How can a small helical protein grip a surface that is greasy in some places and polar in others? This site, on a DUF4393 domain-containing protein from Flavobacterium, presents strands and loops whose aromatic rings lie among lysines, small polar side chains and backbone groups. A binder must cover nonpolar surface without stranding polar atoms away from both water and a partner. Every structure and binding outcome here is a computational prediction, not a measurement.

Target sequence: MGNLKFDVTSTAIEKGIDLVAGFIEKLAGSSLEEAGLLLADKIRIRRLKNQIKIFSDAKKIAEESSITLKQVNLKTLVPLLELSSLEEDETLQEKWANLIVNFSDASKNYESSVFPFILSQLSRQEVIELEAIYEKKKWHSFTKPLLPAIHRANFNRLGLTDSLIYTSQNKDSDDLVFDTFTGGVKITALGKEFVECCRSKSNSAGNHQ

Starting minibinder, 77 residues: SVDAFELIVKVLDNPDYIDEVTDIMVADIDDKEDLQDFIDYLAFFIEELAKFGDRQKKKIEALIELAEKVTEAFNNR

Predicted structure:
């Protein structure tokens, strides 16, 4: 068997770092300390490739949208760098890129430093489900009762949805019994802002005021 | 704007609202996919109620009647 695996050389990784280094330095407001952080960790090549891809995509989006960049607080930028490096799903990598762009856009005031942590704790399917809840315009209630219970629990603990609870009082002759059950979930203000912050401007349907 | 959960709760608390809620829901249903989504939501609620056995039988019956009336009204428009 010609079983040679072609390994990605340090030269290819260095070129990828160079492509995004200037963008990262603009976001950090400092010189090479962020690039040095990437190198010093000796992180697996897979994590570095994910990070390079996501920040390269974010840089491209920012340039194509002609946004004016602003510095991103280190409290937010460091989680964006570190947590995005774990993301290998291409759909979620796009959400990471959009998140980076929206935090770096001088015309916007996203200040929720929890969004990188939220995105890092959602599966591809959970993000798709949350978007469907957000986009369900016919009902205006933003309810989604057919979600798996574990997805509903994860959305609730992350503050993205509230449970819709119905309580039925039973008039048993001997006992006052309350039966409590779910009507699904309703997206919160935080959940709406998170979905918007993970979307590109073109997907936001340009109908904003 | 229509809030399906609020309307269903209204029926659960008082089945006399079934006809009113039927009219509201049918006006907001555009096509068969919308109808199926509403029926699926009612089925989910019925399954949740059924977990409490016979204590919720009347409420389950009200939701079944609502599902039947909304479906009939949609098919007749």
């Amino acid at each position: 068997m010609g079983n040679l695996k072609f390994d990605v050389t340090s030269t290819a990784i260095e070129k990828g770092i160079d492509l995004v280094a200037g963008f990262i330095e603009k976001l950090a407001g400092s010189s090479l300390e962020e690039a040095g952080l990437l190198l010093a960790d000796k992180i697996r090549i897979r994590r570095l490739k994910n990070q390079i891809k996501i920040f390269s995509d974010a840089k491209k989006i920012a340039e194509e949208s002609s946004i004016t960049l602003k510095q991103v607080n280190l409290k937010t930028l460091v989680p964006l760098l570190e947590l995005s490096s774990l993301e290998e799903d291409e759909t979620l990598q796009e959400k990471w890129a959009n998140l980076i762009v929206n935090f770096s856009d001088a015309s916007k005031n996203y200040e929720s430093s929890v969004f990188p942590f939220i995105l890092s704790q959602l599966s591809r399917q959970e993000v798709i489900e949350l978007e469907a809840i957000y986009e369900k315009k016919k009902w205006h209630s933003f309810t989604k009762p057919l979600l798996p219970a574990i997805h509903r629990a994860n959305f609730n603990r992350l503050g993205l949805t509230d449970s819709l609870i119905y309580t039925s009082q039973n008039k048993d002759s001997d006992d006052l019994v309350f039966d409590t059950f779910t009507g699904g979930v309703k997206i919160t203000a935080l959940g709406k802002e998170f979905v918007e912050c993970c979307r590109s401007k073109s997907n936001s349907a340009g109908n904003h005021q | 704007s229509v809030d399906a959960f609020e309307l269903i709760v209204k029926v659960l608390d008082n089945p006399d609202y079934i006809d009113e809620v039927t009219d509201i829901m049918v006006a907001d249903i555009d096509d068969k996919e919308d109808l199926q989504d509403f029926i699926d939501y009612l089925a989910f609620f019925i399954e949740e109620l059924a977990k409490f056995g016979d204590r919720q039988k009347k409420k389950i019956e009200a939701l079944i009647e609502l599902a039947e009336k909304v479906t009939e009204a949609f098919n007749n428009r």

Each round makes one swap in the baseline, the best design so far.

Q: Binder Leu12, in helix 1, rests against target Tyr166. Rate L12F for predicted binding: helps, hurts, or neutral?

A: Hurts. The variant cannot be placed reliably on the target, so its contacts are unknown. A rigid ring may fit beside Tyr166 less easily than leucine does.

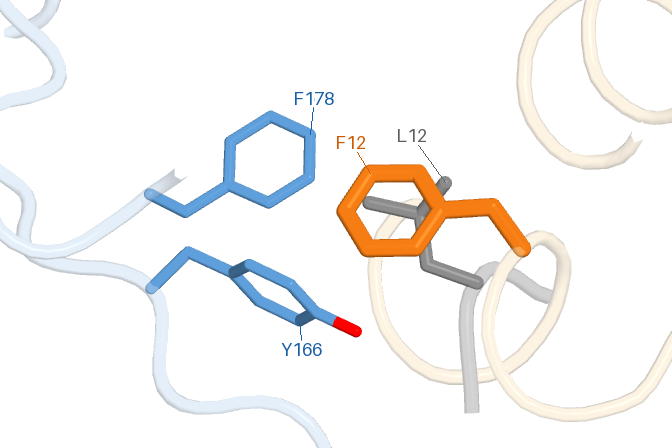
L12F near target Tyr166 and Phe178, with the old side chain gray, the new one orange and target residues blue. The close-ups each come from a single predicted structure, whose polar contacts are dashed; a bond that most other predictions lack is treated as absent in the text.

Q: Binder Phe38, in helix 3, lies against target Trp139. Is it true that F38V would leave predicted binding unaffected?

A: Yes, essentially unaffected. Valine still reaches Trp139, suggesting that a smaller nonpolar group is enough. The baseline keeps Phe38.

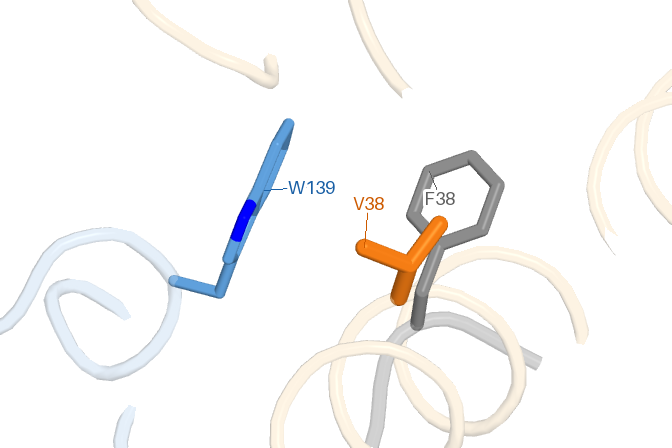
F38V beside target Trp139.

Q: Binder Phe45, in helix 3, meets target Tyr166, Phe181 and Gly183. Is modelled binding better after F45R, or not?

A: Not. It's far worse, and no dependable complex emerges. The likely cost is putting a charge among aromatic rings, where it would shed water with little compensation.

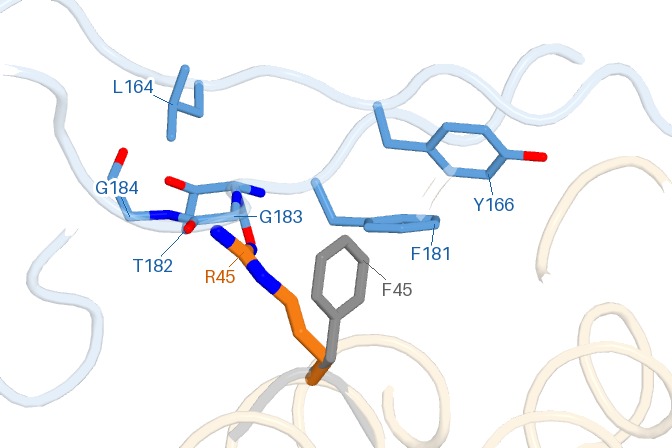
F45R laid onto the earlier design's pose, near target Tyr166, Phe181 and Gly183.

Q: Binder Phe5, in helix 1, touches target Leu164 and Gly183. Rate F5I: is it expected to help, hurt, or be neutral?

A: It hurts badly, leaving the binder's placement uncertain. Isoleucine is also hydrophobic, so the ring's size or flat shape probably matters.

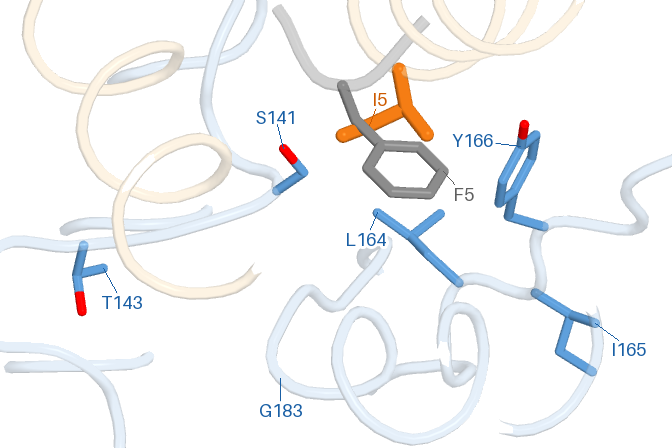
F5I near target Leu164, Ile165, Tyr166 and Gly183.

Q: Binder Lys59, in helix 4, lies along target Tyr166 and Ser168. Is it true that K59W would leave binding unaffected?

A: No, predicted binding would drop. There is no trustworthy arrangement to inspect, but a bulky indole may suit this partly polar spot less than a flexible, charged chain does.

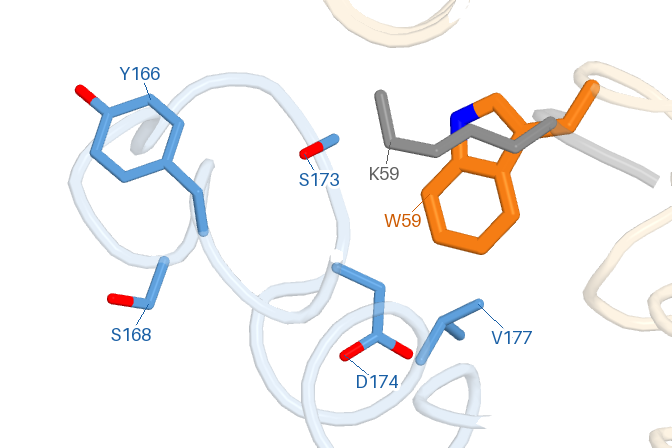
K59W near target Tyr166, Ser168 and Val177.

Q: The baseline is still the starting design, with its Lys59 against target Tyr166 and Ser168. Is predicted binding better after K59R, or not?

A: Better, yes, and Arg59 joins the baseline. It hydrogen-bonds to target Asn170, plausibly because arginine keeps the charge while offering longer reach and more donors. Elsewhere, binder Asp40 gains a salt bridge with target Lys144, and binder Glu48 meets target Phe181.

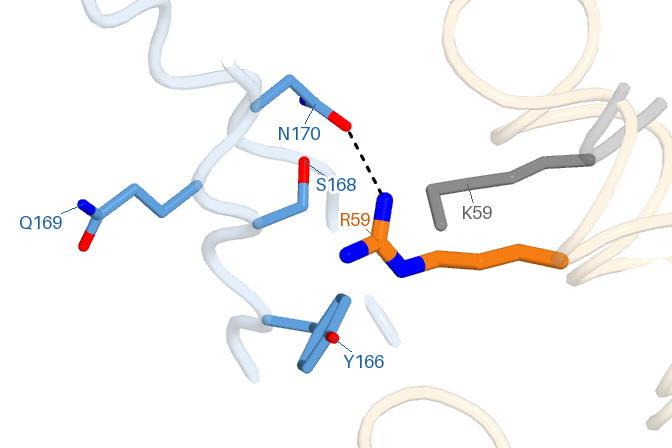
K59R near target Tyr166, Ser168 and Asn170.

Q: Binder Phe5 now contacts target Leu164, Ile165 and Gly183. Rate F5D in the prediction: helps, hurts, or neutral?

A: Hurts, by a wide margin, and the binder finds no convincing position. Aspartate removes the ring and brings a charge to a nonpolar patch, both probably costly.

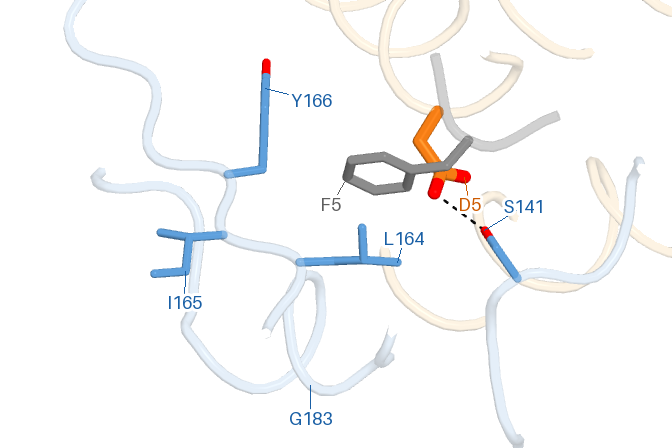
F5D near target Leu164, Ile165 and Gly183.

Q: Binder Phe52, in helix 3, leans on target Asp179 and Phe181. Is it true that F52N would leave computed binding unaffected?

A: Yes, essentially, so Phe52 stays. Asparagine hydrogen-bonds to Asp179 and still touches Phe181. Other contacts shuffle: binder Phe5 gains target Tyr166, for example, while binder Phe45 loses target Phe181. The gains and losses may cancel.

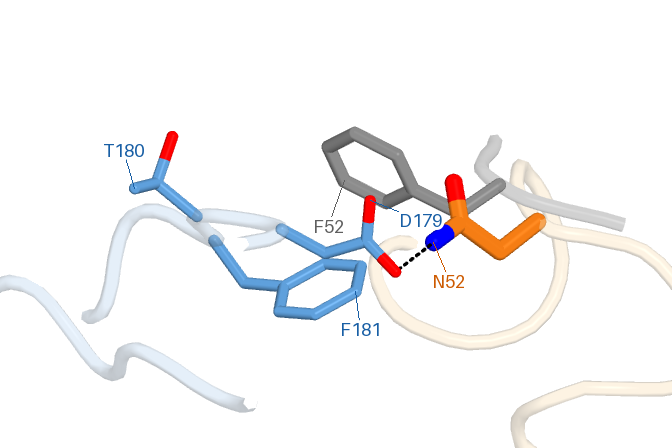
F52N beside target Asp179, Thr180 and Phe181.

Q: Binder Asp28, in helix 2, only grazes target Trp139. Is predicted binding better after D28R, or not?

A: Not better; about unchanged, and the swap is set aside. Arg28 makes a backbone hydrogen bond with target Lys138. Such a bond need not depend on side-chain charge, which may explain the indifference.

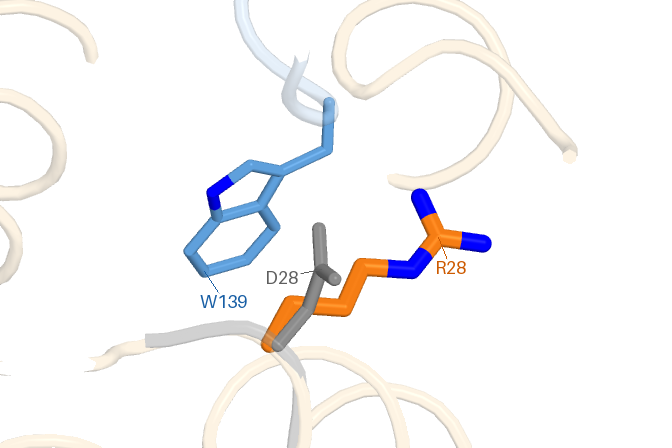
D28R near target Trp139, with the old binder laid onto the new pose.

Q: Binder Leu49, in helix 3, sits against target Phe181. Rate L49Y for modelled binding: helps, hurts, or neutral?

A: Hurts. Tyrosine reaches target Tyr166 as well as Phe181, but binder Phe52 loses Phe181, and binder Arg59 ends up near the like charge of target Lys171. The larger side chain may disturb its neighbours.

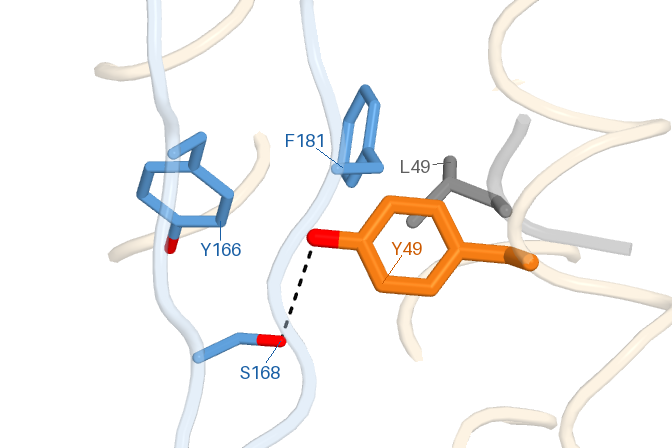
L49Y near target Tyr166, Ser168 and Phe181.

Q: Binder Asp30, in a loop, has no consistent target contact in this baseline. Is it true that D30W would leave binding unaffected?

A: Yes, the prediction is about the same, and Asp30 stays. Tryptophan merely brushes target Lys137, while binder Asp40 loses its packing against target Lys144. The big ring seems to find little to cover.

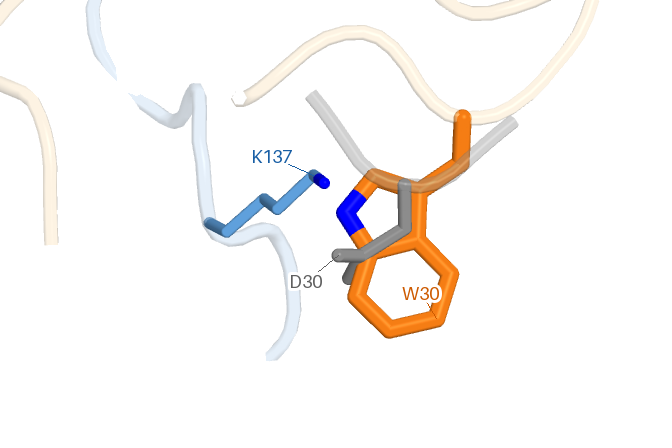
D30W near target Lys137.

Q: Binder Glu48, in helix 3, rests on target Phe181. Is expected binding better after E48L, or not?

A: Not. It's much worse, with no reliable bound arrangement. Although leucine looks like a natural partner for an aromatic ring, this position may need a polar tip.

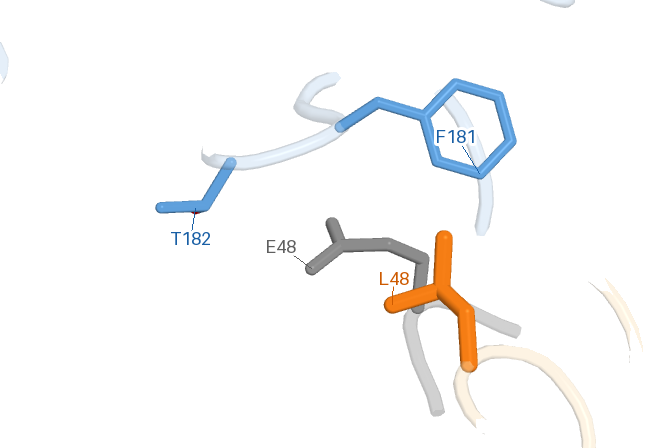
E48L beside target Phe181 and Thr182.

Q: Binder Glu48 therefore remains against target Phe181. Rate E48Q for predicted binding: helps, hurts, or neutral?

A: Helps, and Gln48 enters the baseline. It keeps the Phe181 contact and hydrogen-bonds to the backbone of target Thr182. The likely reason is that glutamine preserves glutamate's length and polarity while shedding the charge and adding a hydrogen-bond donor.

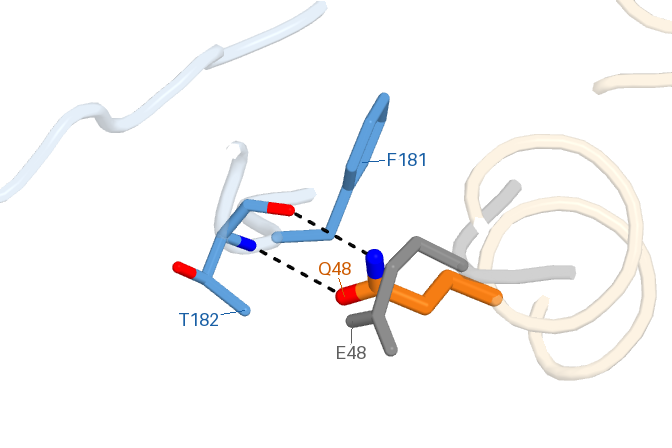
E48Q beside target Phe181 and Thr182.

Q: Binder Phe44, in helix 3, contacts target Phe142, Leu146 and Thr182. Is it true that F44Y would leave binding unaffected?

A: No, predicted binding would rise, and Tyr44 is carried forward. It stays against Phe142 and hydrogen-bonds to the Thr182 backbone. The added hydroxyl apparently outweighs some lost packing, including that of binder Tyr41 and Phe45 against target Gly183.

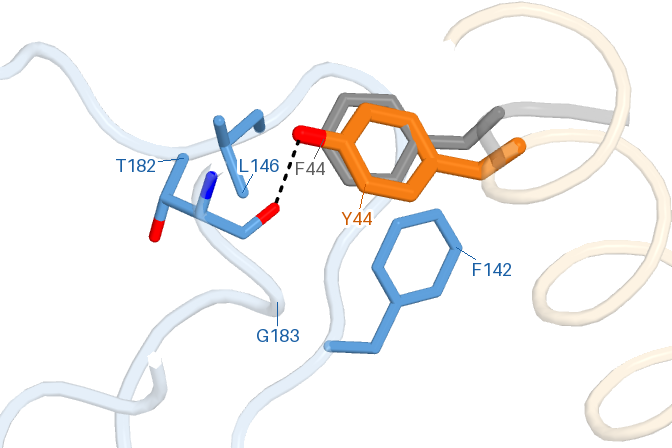
F44Y near target Phe142, Leu146, Thr182 and Gly183.

Q: Binder Ser1, at the chain's tip, makes no lasting contact with the target. Is computed binding better after S1E, or not?

A: Not better; essentially unchanged, so Ser1 remains. Glutamate finds no steady partner either, and probably stays in water.

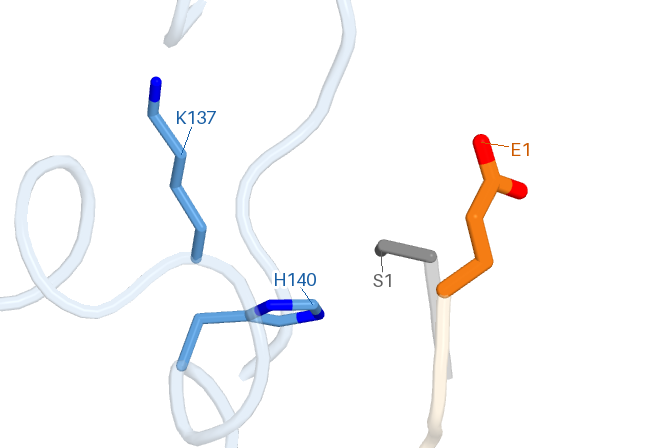
S1E with target Lys137 and His140.

Q: Binder Leu49 still lies against target Phe181. Rate L49A in the model: helps, hurts, or neutral?

A: Hurts. Alanine still touches Phe181 and some packing appears elsewhere, but hydrogen bonds vanish between binder Tyr44 and target Thr182, and between binder Arg59 and target Tyr166. Since tyrosine also fares worse, leucine's intermediate size seems to fit best.

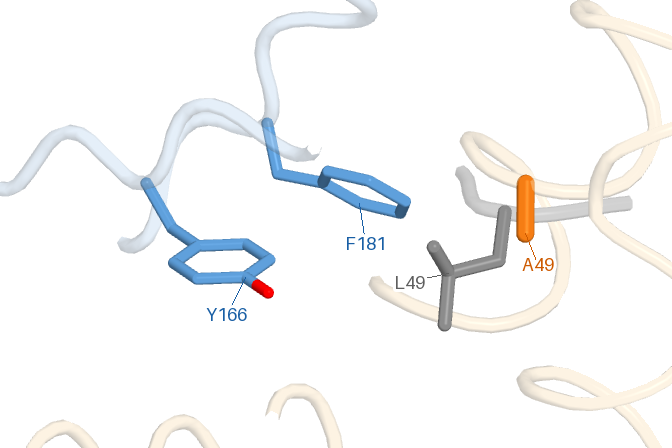
L49A near target Tyr166 and Phe181.

Q: Binder Gln56, in a loop, hydrogen-bonds to target Ser168 and Asp179. Is it true that Q56L would leave binding unaffected?

A: No, predicted binding would drop sharply. Leucine's side chain can make neither bond and holds no stable contact, while neighbouring binder Arg55 slips off target Asn170 and Val177. The glutamine probably anchors this loop.

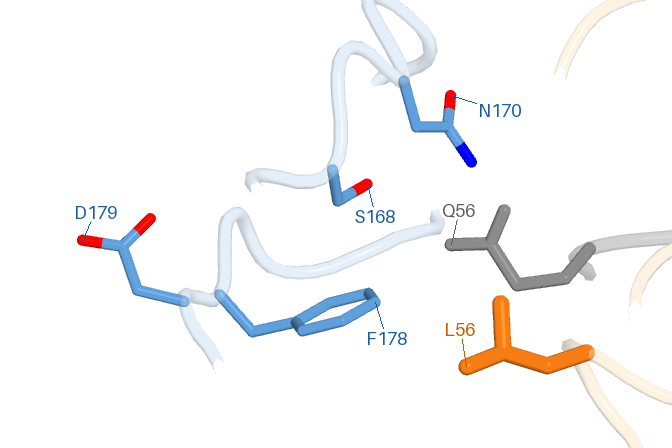
Q56L near target Ser168, Asn170 and Asp179.

Q: Binder Phe5 now nestles against target Leu164, Ile165, Tyr166 and Gly183. Is modelled binding better after F5N, or not?

A: Not. It's far worse, and the complex is too uncertain to read. Neutral asparagine fails as isoleucine and aspartate do, pointing to the missing aromatic ring as the shared cause.

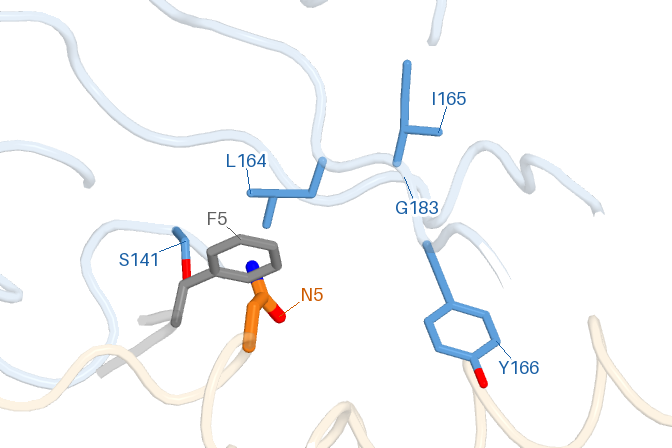
F5N near target Leu164, Ile165, Tyr166 and Gly183.

Q: Which design comes out best?

A: The one carrying K59R, E48Q and F44Y. It is predicted to bind far better than the start, and its interface is modelled with confidence.

Its sequence: SVDAFELIVKVLDNPDYIDEVTDIMVADIDDKEDLQDFIDYLAYFIEQLAKFGDRQKKRIEALIELAEKVTEAFNNR

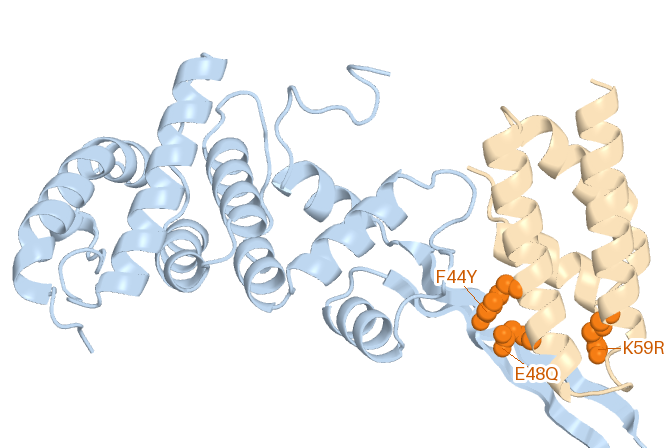
The whole final complex, with the target pale blue, the binder pale orange and the side chains changed by F44Y, E48Q and K59R as orange spheres.

Q: What does this target want from a binder?

A: The predictions favor a closely fitted nonpolar core over target Leu164, Tyr166, Phe181 and Gly183. On the binder, that means phenylalanine at positions 5 and 45 and leucine at 12 and 49.

Around that core, they favor side chains that can donate hydrogen bonds. Binder Tyr44 reaches the backbone of target Thr182, binder Gln56 holds target Ser168 and Asp179, and binder Arg59 engages target Tyr166 and Asn170. Glutamine is also preferred at binder position 48, against target Phe181, although its bond to Thr182 does not persist in the final model.

The predictions argue against putting charge into the core, removing the ring at position 5, enlarging Leu12 or resizing Leu49. They also disfavor leucine at 48 or 56 and tryptophan at 59. Binder positions 1, 28, 30, 38 and 52 each tolerate the one swap tried, without a predicted gain.